# Side-chain changes in an antibody Fv against an ANTAR domain-containing protein

The target was an ANTAR domain-containing protein from Actinokineospora, or possibly one domain of it: MPPAARQANTPDPRQITEDACCALVGAHTTIGADVVTAVVLQAAGELVNRARAPEEFRRLLHRRATARLAAMTGVLTPIKSG

The starting binder was an antibody Fv: VH: EVQLVQSGAEVKKPGSSVKVSCKASGGTFKIYAYSWVRQAPGQGLEWMGAIFPINGSTNYAQKFQGRVTITADESTSTAYMELSSLRSEDTAVYYCARGFDIGGSANYWGQGTLVTVSS VL: NFMLTQPHSVSESPGKTVTISCTRSSGDIEIVYVQWYQQRPGSAPTTVIFELGKWSSGVPDRFSGSIDSSSNSASLTISGLKTEDEADYYCQSYDSSINEGIFGGGTKLTVL

At the site, the heavy chain lay against the target's helical residues Val35, Ala38, Val39, Gln42, Arg68, Ala71 and Met72 and reached its loop residue Leu76. The light chain formed salt bridges from L:Glu51 to target Arg64 and Arg68.

The prefixes H: and L: mark the binder's heavy and light chains, each numbered sequentially; unprefixed residues belong to the target. All structures and binding outcomes were computed predictions rather than measurements. Each design was built from and compared with the incumbent, the best design so far.

## Design 1: H:p.Phe52Ile

Isoleucine replaced H:Phe52 in CDR-H2, which had rested against target Ala71 and Met72. Versus the incumbent, this variant was predicted to be a far weaker binder. It could not be placed reliably, so its contacts were unknown; perhaps the smaller, branched side chain could not cover the same surface.

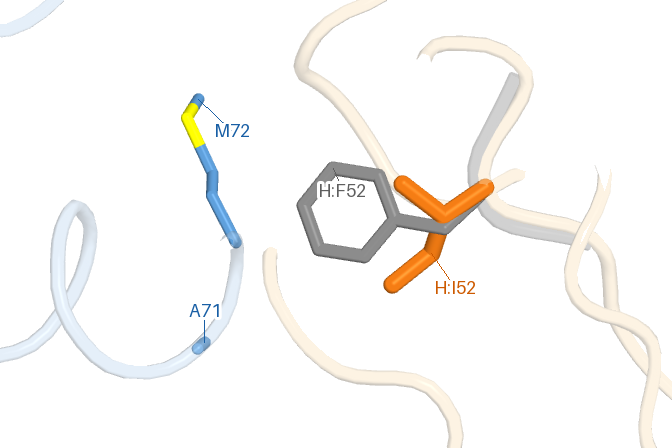
H:p.Phe52Ile is overlaid on the earlier pose, with the old side chain gray, the new one orange, and target Ala71 and Met72 blue. Only one of the repeated predictions is pictured each time, with dashes for its possible hydrogen bonds; only those that persist from model to model count as bonds in the text.

## Design 2: H:p.Gly103Met

H:Gly103 in CDR-H3, which had no stable target contact, became methionine. Much weaker binding was computed, and no dependable pose emerged. The loop may have needed glycine's small size or backbone freedom.

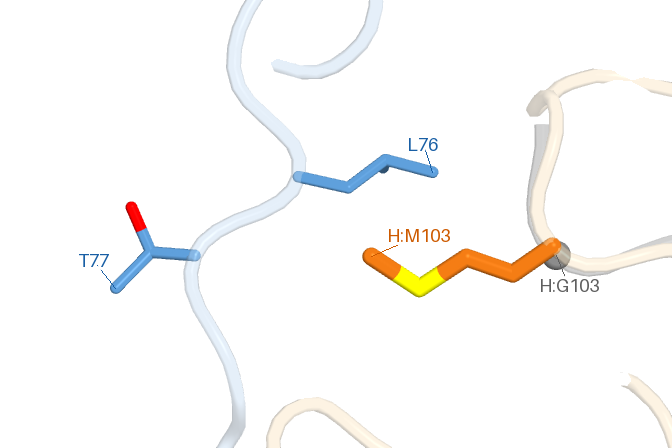
H:p.Gly103Met is overlaid on the earlier pose, with target Leu76 and Thr77.

## Design 3: H:p.Ile31Leu

Leucine replaced H:Ile31 in CDR-H1, which had packed against target Ala38, Val39 and Met72. The change was expected to lower affinity sharply, and the binding mode became uncertain. Since the two residues are isomers, this nonpolar patch probably selected for shape.

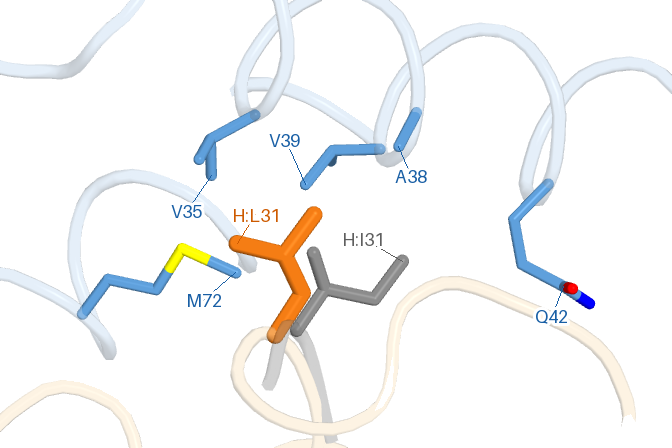
H:p.Ile31Leu is overlaid on the earlier pose, with target Ala38, Val39 and Met72.

## Design 4: L:p.Ser96Leu

L:Ser96 in CDR-L3 had made no persistent contact. When leucine was introduced, predicted binding improved, and this design became the incumbent. L:Leu96 met target Leu76, while L:Ile31 gained packing against Pro78 and a backbone hydrogen bond with Ile79. Engaging this loop plausibly outweighed the lost packing between H:Tyr32 and target Gln42.

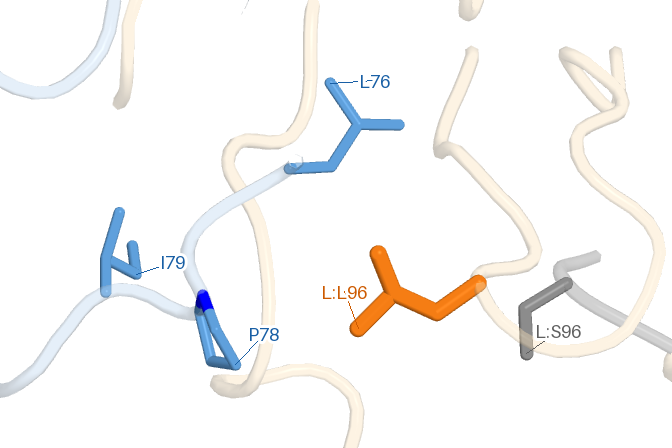
L:p.Ser96Leu is shown with target Leu76, Pro78 and Ile79.

## Design 5: L:p.Glu30Asp + L:p.Ile31Asp

Two CDR-L1 residues became aspartate: L:Glu30, which had grazed target Ile79, and L:Ile31, which had contacted Pro78 and the Ile79 backbone. The variant was predicted to be a weaker binder than the incumbent. L:Asp30 bonded to the Ile79 backbone and gained packing and a salt bridge with Lys80, but L:Asp31 lost its backbone bond and only brushed Pro78. Losing nonpolar cover on the proline may have cost more than the charge pair returned, although neither change was tested alone.

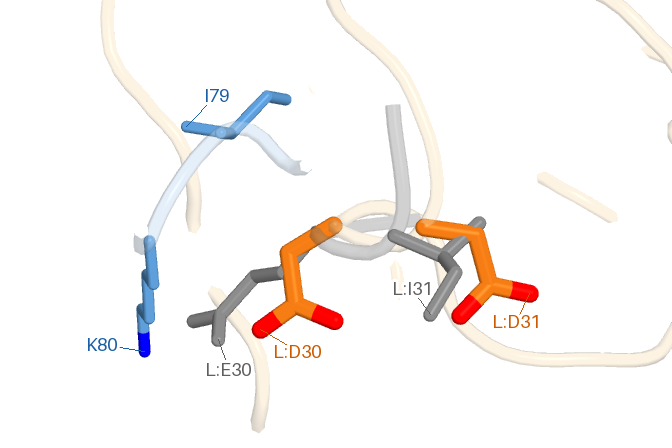
L:p.Glu30Asp + L:p.Ile31Asp is shown with target Ile79 and Lys80, the old binder overlaid on the new pose.

## Design 6: H:p.Ser57Asn + L:p.Val32Tyr

H:Ser57 in CDR-H2, without a steady contact, became asparagine, and L:Val32 in CDR-L1, marginally touching target Ile79, became tyrosine. Tighter binding was computed, and both changes were carried forward. H:Asn57 lightly touched target Met72 and Thr73, and L:Tyr32 lay against Leu76 and Pro78. Elsewhere, H:Tyr32 regained its Gln42 packing and H:Ile102 met Gly74, while L:Leu96 left Leu76. Aromatic rings pack well against proline, which may have helped, but the credit could not be divided.

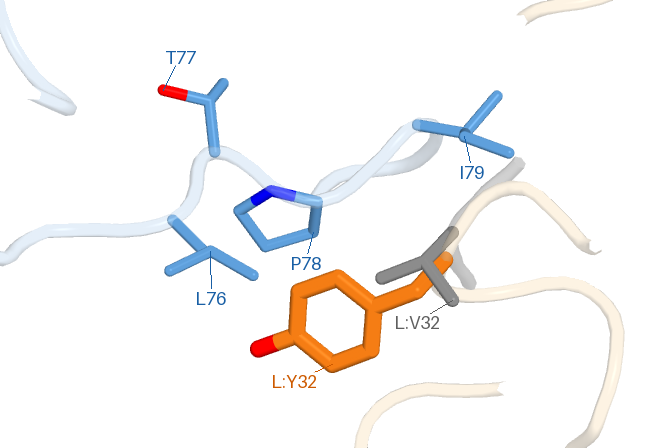
L:p.Val32Tyr is shown with target Leu76, Thr77, Pro78 and Ile79.

## Design 7: L:p.Tyr32Asn

Asparagine replaced L:Tyr32, the ring covering target Leu76 and Pro78. This was expected to lower affinity. L:Asn32 contacted Ile79 instead, and the heavy chain lost packing contacts with target Val35, Met72 and Gly74. A small polar side chain apparently could not span the loop's nonpolar surface as tyrosine had.

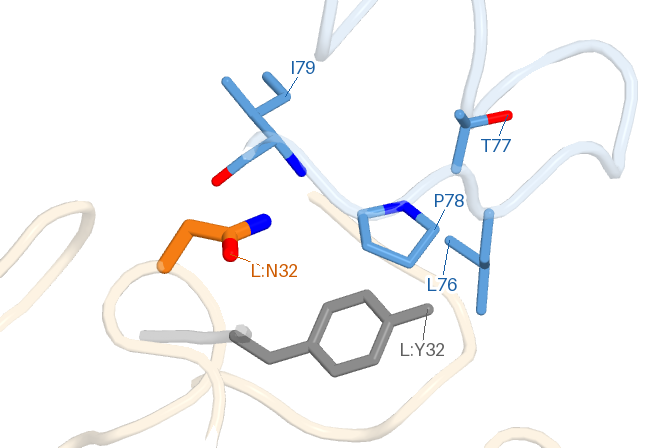
L:p.Tyr32Asn is shown with target Leu76, Thr77, Pro78 and Ile79.

## Design 8: L:p.Tyr33Phe

L:Tyr33 in CDR-L1 had leaned on target Ile79. When phenylalanine was introduced, modelled binding weakened. The ring still met Ile79, so the contacts did not explain why the hydroxyl mattered.

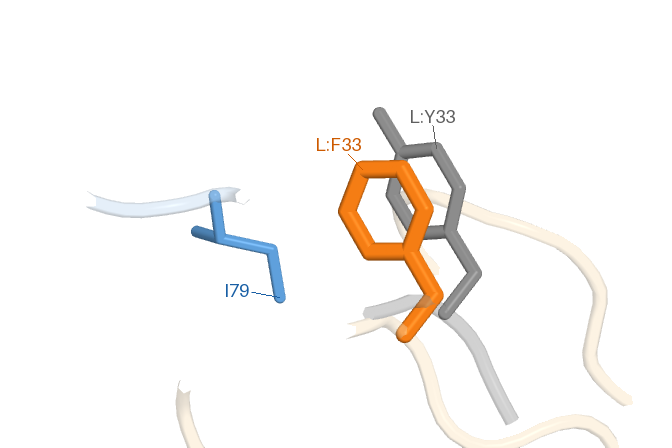
L:p.Tyr33Phe is shown with target Ile79.

## Design 9: H:p.Ile54Val

H:Ile54 in CDR-H2, packed against target Val35 and Met72, was shortened to valine. The variant was predicted to be the stronger binder and replaced the incumbent. Both contacts persisted, leaving the gain unexplained, though one carbon fewer may have eased a tight fit.

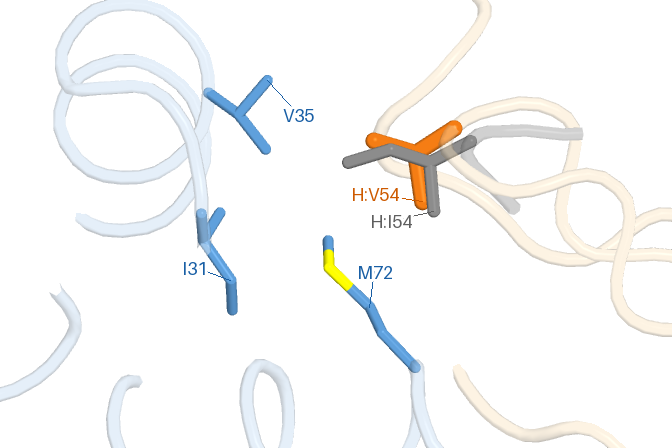
H:p.Ile54Val is shown with target Ile31, Val35 and Met72.

## Design 10: L:p.Ile31Asp + L:p.Trp55Arg

Aspartate replaced L:Ile31, the partner of target Pro78 and Ile79, and arginine replaced L:Trp55 in CDR-L2, which had skimmed Glu46 and Arg50. Far weaker binding was computed. L:Asp31 kept the Ile79 backbone bond but lost Pro78, and L:Arg55 found no stable partner. L:Tyr32 shifted from Pro78 to Ile79, while L:Lys54 lost its backbone hydrogen bond to Arg50 and sat near the like-charged Arg64. Both poorer loop packing and repulsion could have contributed.

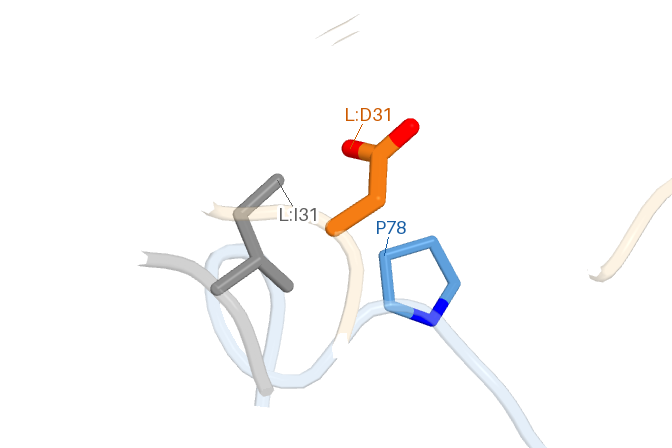
L:p.Ile31Asp is shown with target Pro78.

## Design 11: L:p.Trp55Arg

Here L:Trp55, in light contact with target Glu46 and Arg50, became arginine alone. This was expected to lower affinity greatly. L:Arg55 again lacked a steady contact, and both the L:Lys54 bond to Arg50 and the L:Tyr32 packing on Pro78 disappeared, although L:Leu96 gained Leu76 and Pro78. This change therefore sufficed for a large penalty, possibly by exchanging a broad ring for a positive charge near the target's arginines.

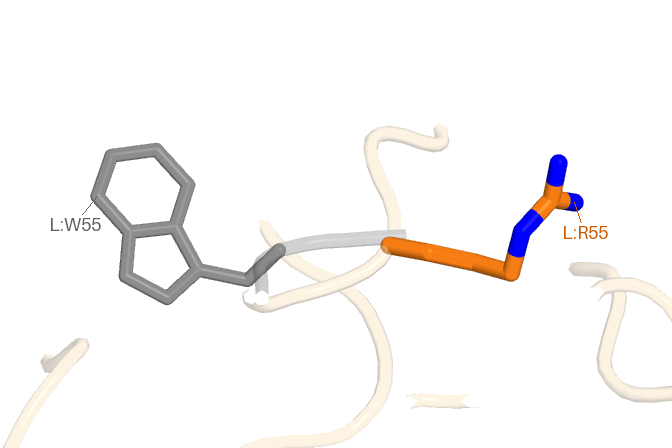
L:p.Trp55Arg is shown with the old binder overlaid on the new pose.

## Design 12: L:p.Leu52Ile

L:Leu52 in CDR-L2 had only grazed target Arg64. When isoleucine was introduced, predicted binding fell steeply. That faint contact vanished, which hardly accounted for so large an effect; branching nearer the backbone may have disturbed the loop beside L:Glu51.

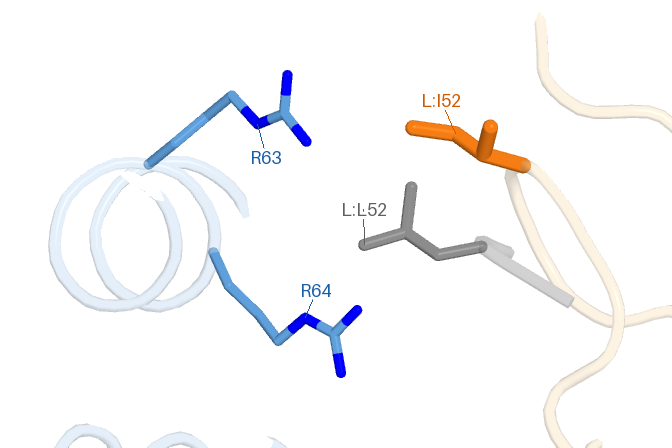
L:p.Leu52Ile is shown with target Arg63 and Arg64.

## Design 13: H:p.Phe100Leu

Leucine replaced H:Phe100 in CDR-H3, which had lain against target Gln42 and Arg68. Versus the incumbent, the variant was predicted to bind far more weakly. H:Leu100 retained only Arg68, and the salt bridge from L:Glu51 to that arginine was lost. The flat ring probably both reached Gln42 and helped to position Arg68.

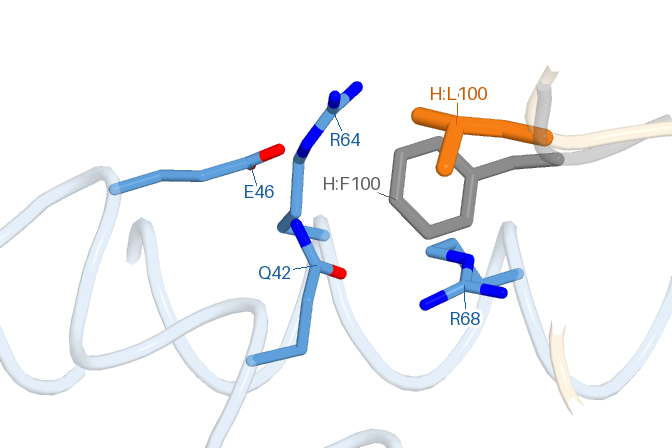
H:p.Phe100Leu is shown with target Gln42, Glu46, Arg64 and Arg68.

## Design 14: L:p.Ser56Asp

L:Ser56 in CDR-L2, just touching target Arg50, became aspartate. Weaker binding was computed. Despite its complementary charge, L:Asp56 still only brushed Arg50. New contacts formed elsewhere with target Thr73, Leu76 and Lys80, but L:Tyr32 lost its packing on Pro78, which may have mattered more.

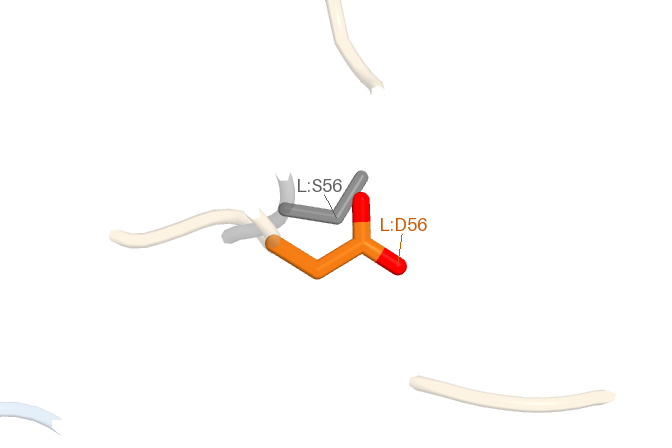
L:p.Ser56Asp is shown in close-up.

## Design 15: H:p.Ile102Thr

Threonine replaced H:Ile102 in CDR-H3, which by then made only glancing contact with target Gly74 and Leu76. The change was expected to raise affinity and was kept. H:Thr102 grazed Gly74 alone, and L:Lys54 lost its bond to Arg50. The contacts did not explain the gain, though a smaller, polar residue may have suited a loosely packed position.

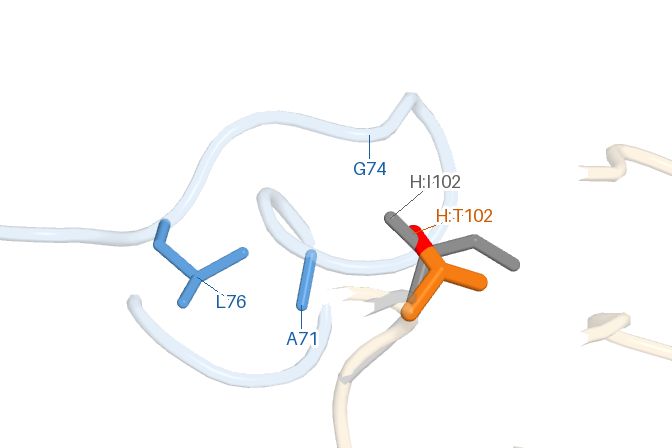
H:p.Ile102Thr is shown with target Ala71, Gly74 and Leu76.

## H:p.Ile54Val + H:p.Ser57Asn + H:p.Ile102Thr + L:p.Val32Tyr + L:p.Ser96Leu

Design 15, carrying these five changes, was the best overall. Its interface was confidently modelled, and its predicted binding far exceeded that of the starting Fv.

Its sequence was: VH: EVQLVQSGAEVKKPGSSVKVSCKASGGTFKIYAYSWVRQAPGQGLEWMGAIFPVNGNTNYAQKFQGRVTITADESTSTAYMELSSLRSEDTAVYYCARGFDTGGSANYWGQGTLVTVSS VL: NFMLTQPHSVSESPGKTVTISCTRSSGDIEIYYVQWYQQRPGSAPTTVIFELGKWSSGVPDRFSGSIDSSSNSASLTISGLKTEDEADYYCQSYDLSINEGIFGGGTKLTVL

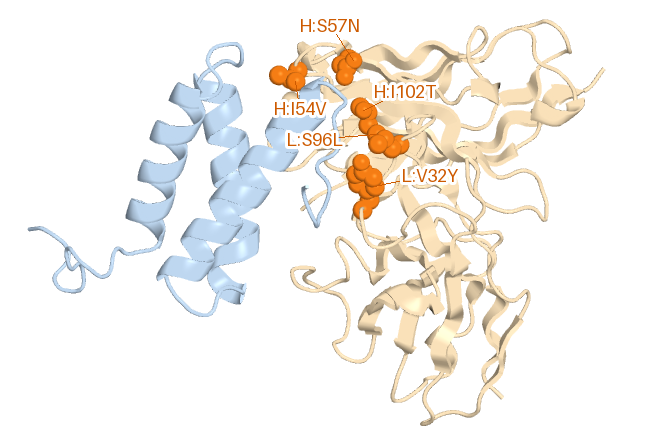
The final complex is shown with the target pale blue, the binder pale orange, and the changed side chains as orange spheres.

On the target's helices, the predictions favored closely fitted nonpolar side chains: H:Ile31, H:Phe52 and H:Val54 around Met72, and the ring of H:Phe100 across Gln42 and Arg68. Polar contacts accompanied them in the final model, with H:Tyr32 bonded to Gln42, H:Asn55 and H:Asn57 to the Met72 backbone, and salt bridges joining H:Lys30 to Asp34 and L:Glu51 to Arg64.

On the target loop from Leu76 to Ile79, they favored nonpolar and aromatic cover from L:Ile31, L:Tyr32 and L:Tyr33. They also preferred L:Leu96 and H:Thr102, although neither packed firmly against the target in the end. L:Trp55, finally resting against target Arg50 and Arg64, was best retained.

The predictions disfavored aliphatic replacements for the two phenylalanines, arginine in place of L:Trp55, and the designs that added aspartate to CDR-L1 or CDR-L2. They also warned against bulk at H:Gly103, removing the L:Tyr33 hydroxyl, and treating leucine and isoleucine as interchangeable at H:Ile31 or L:Leu52.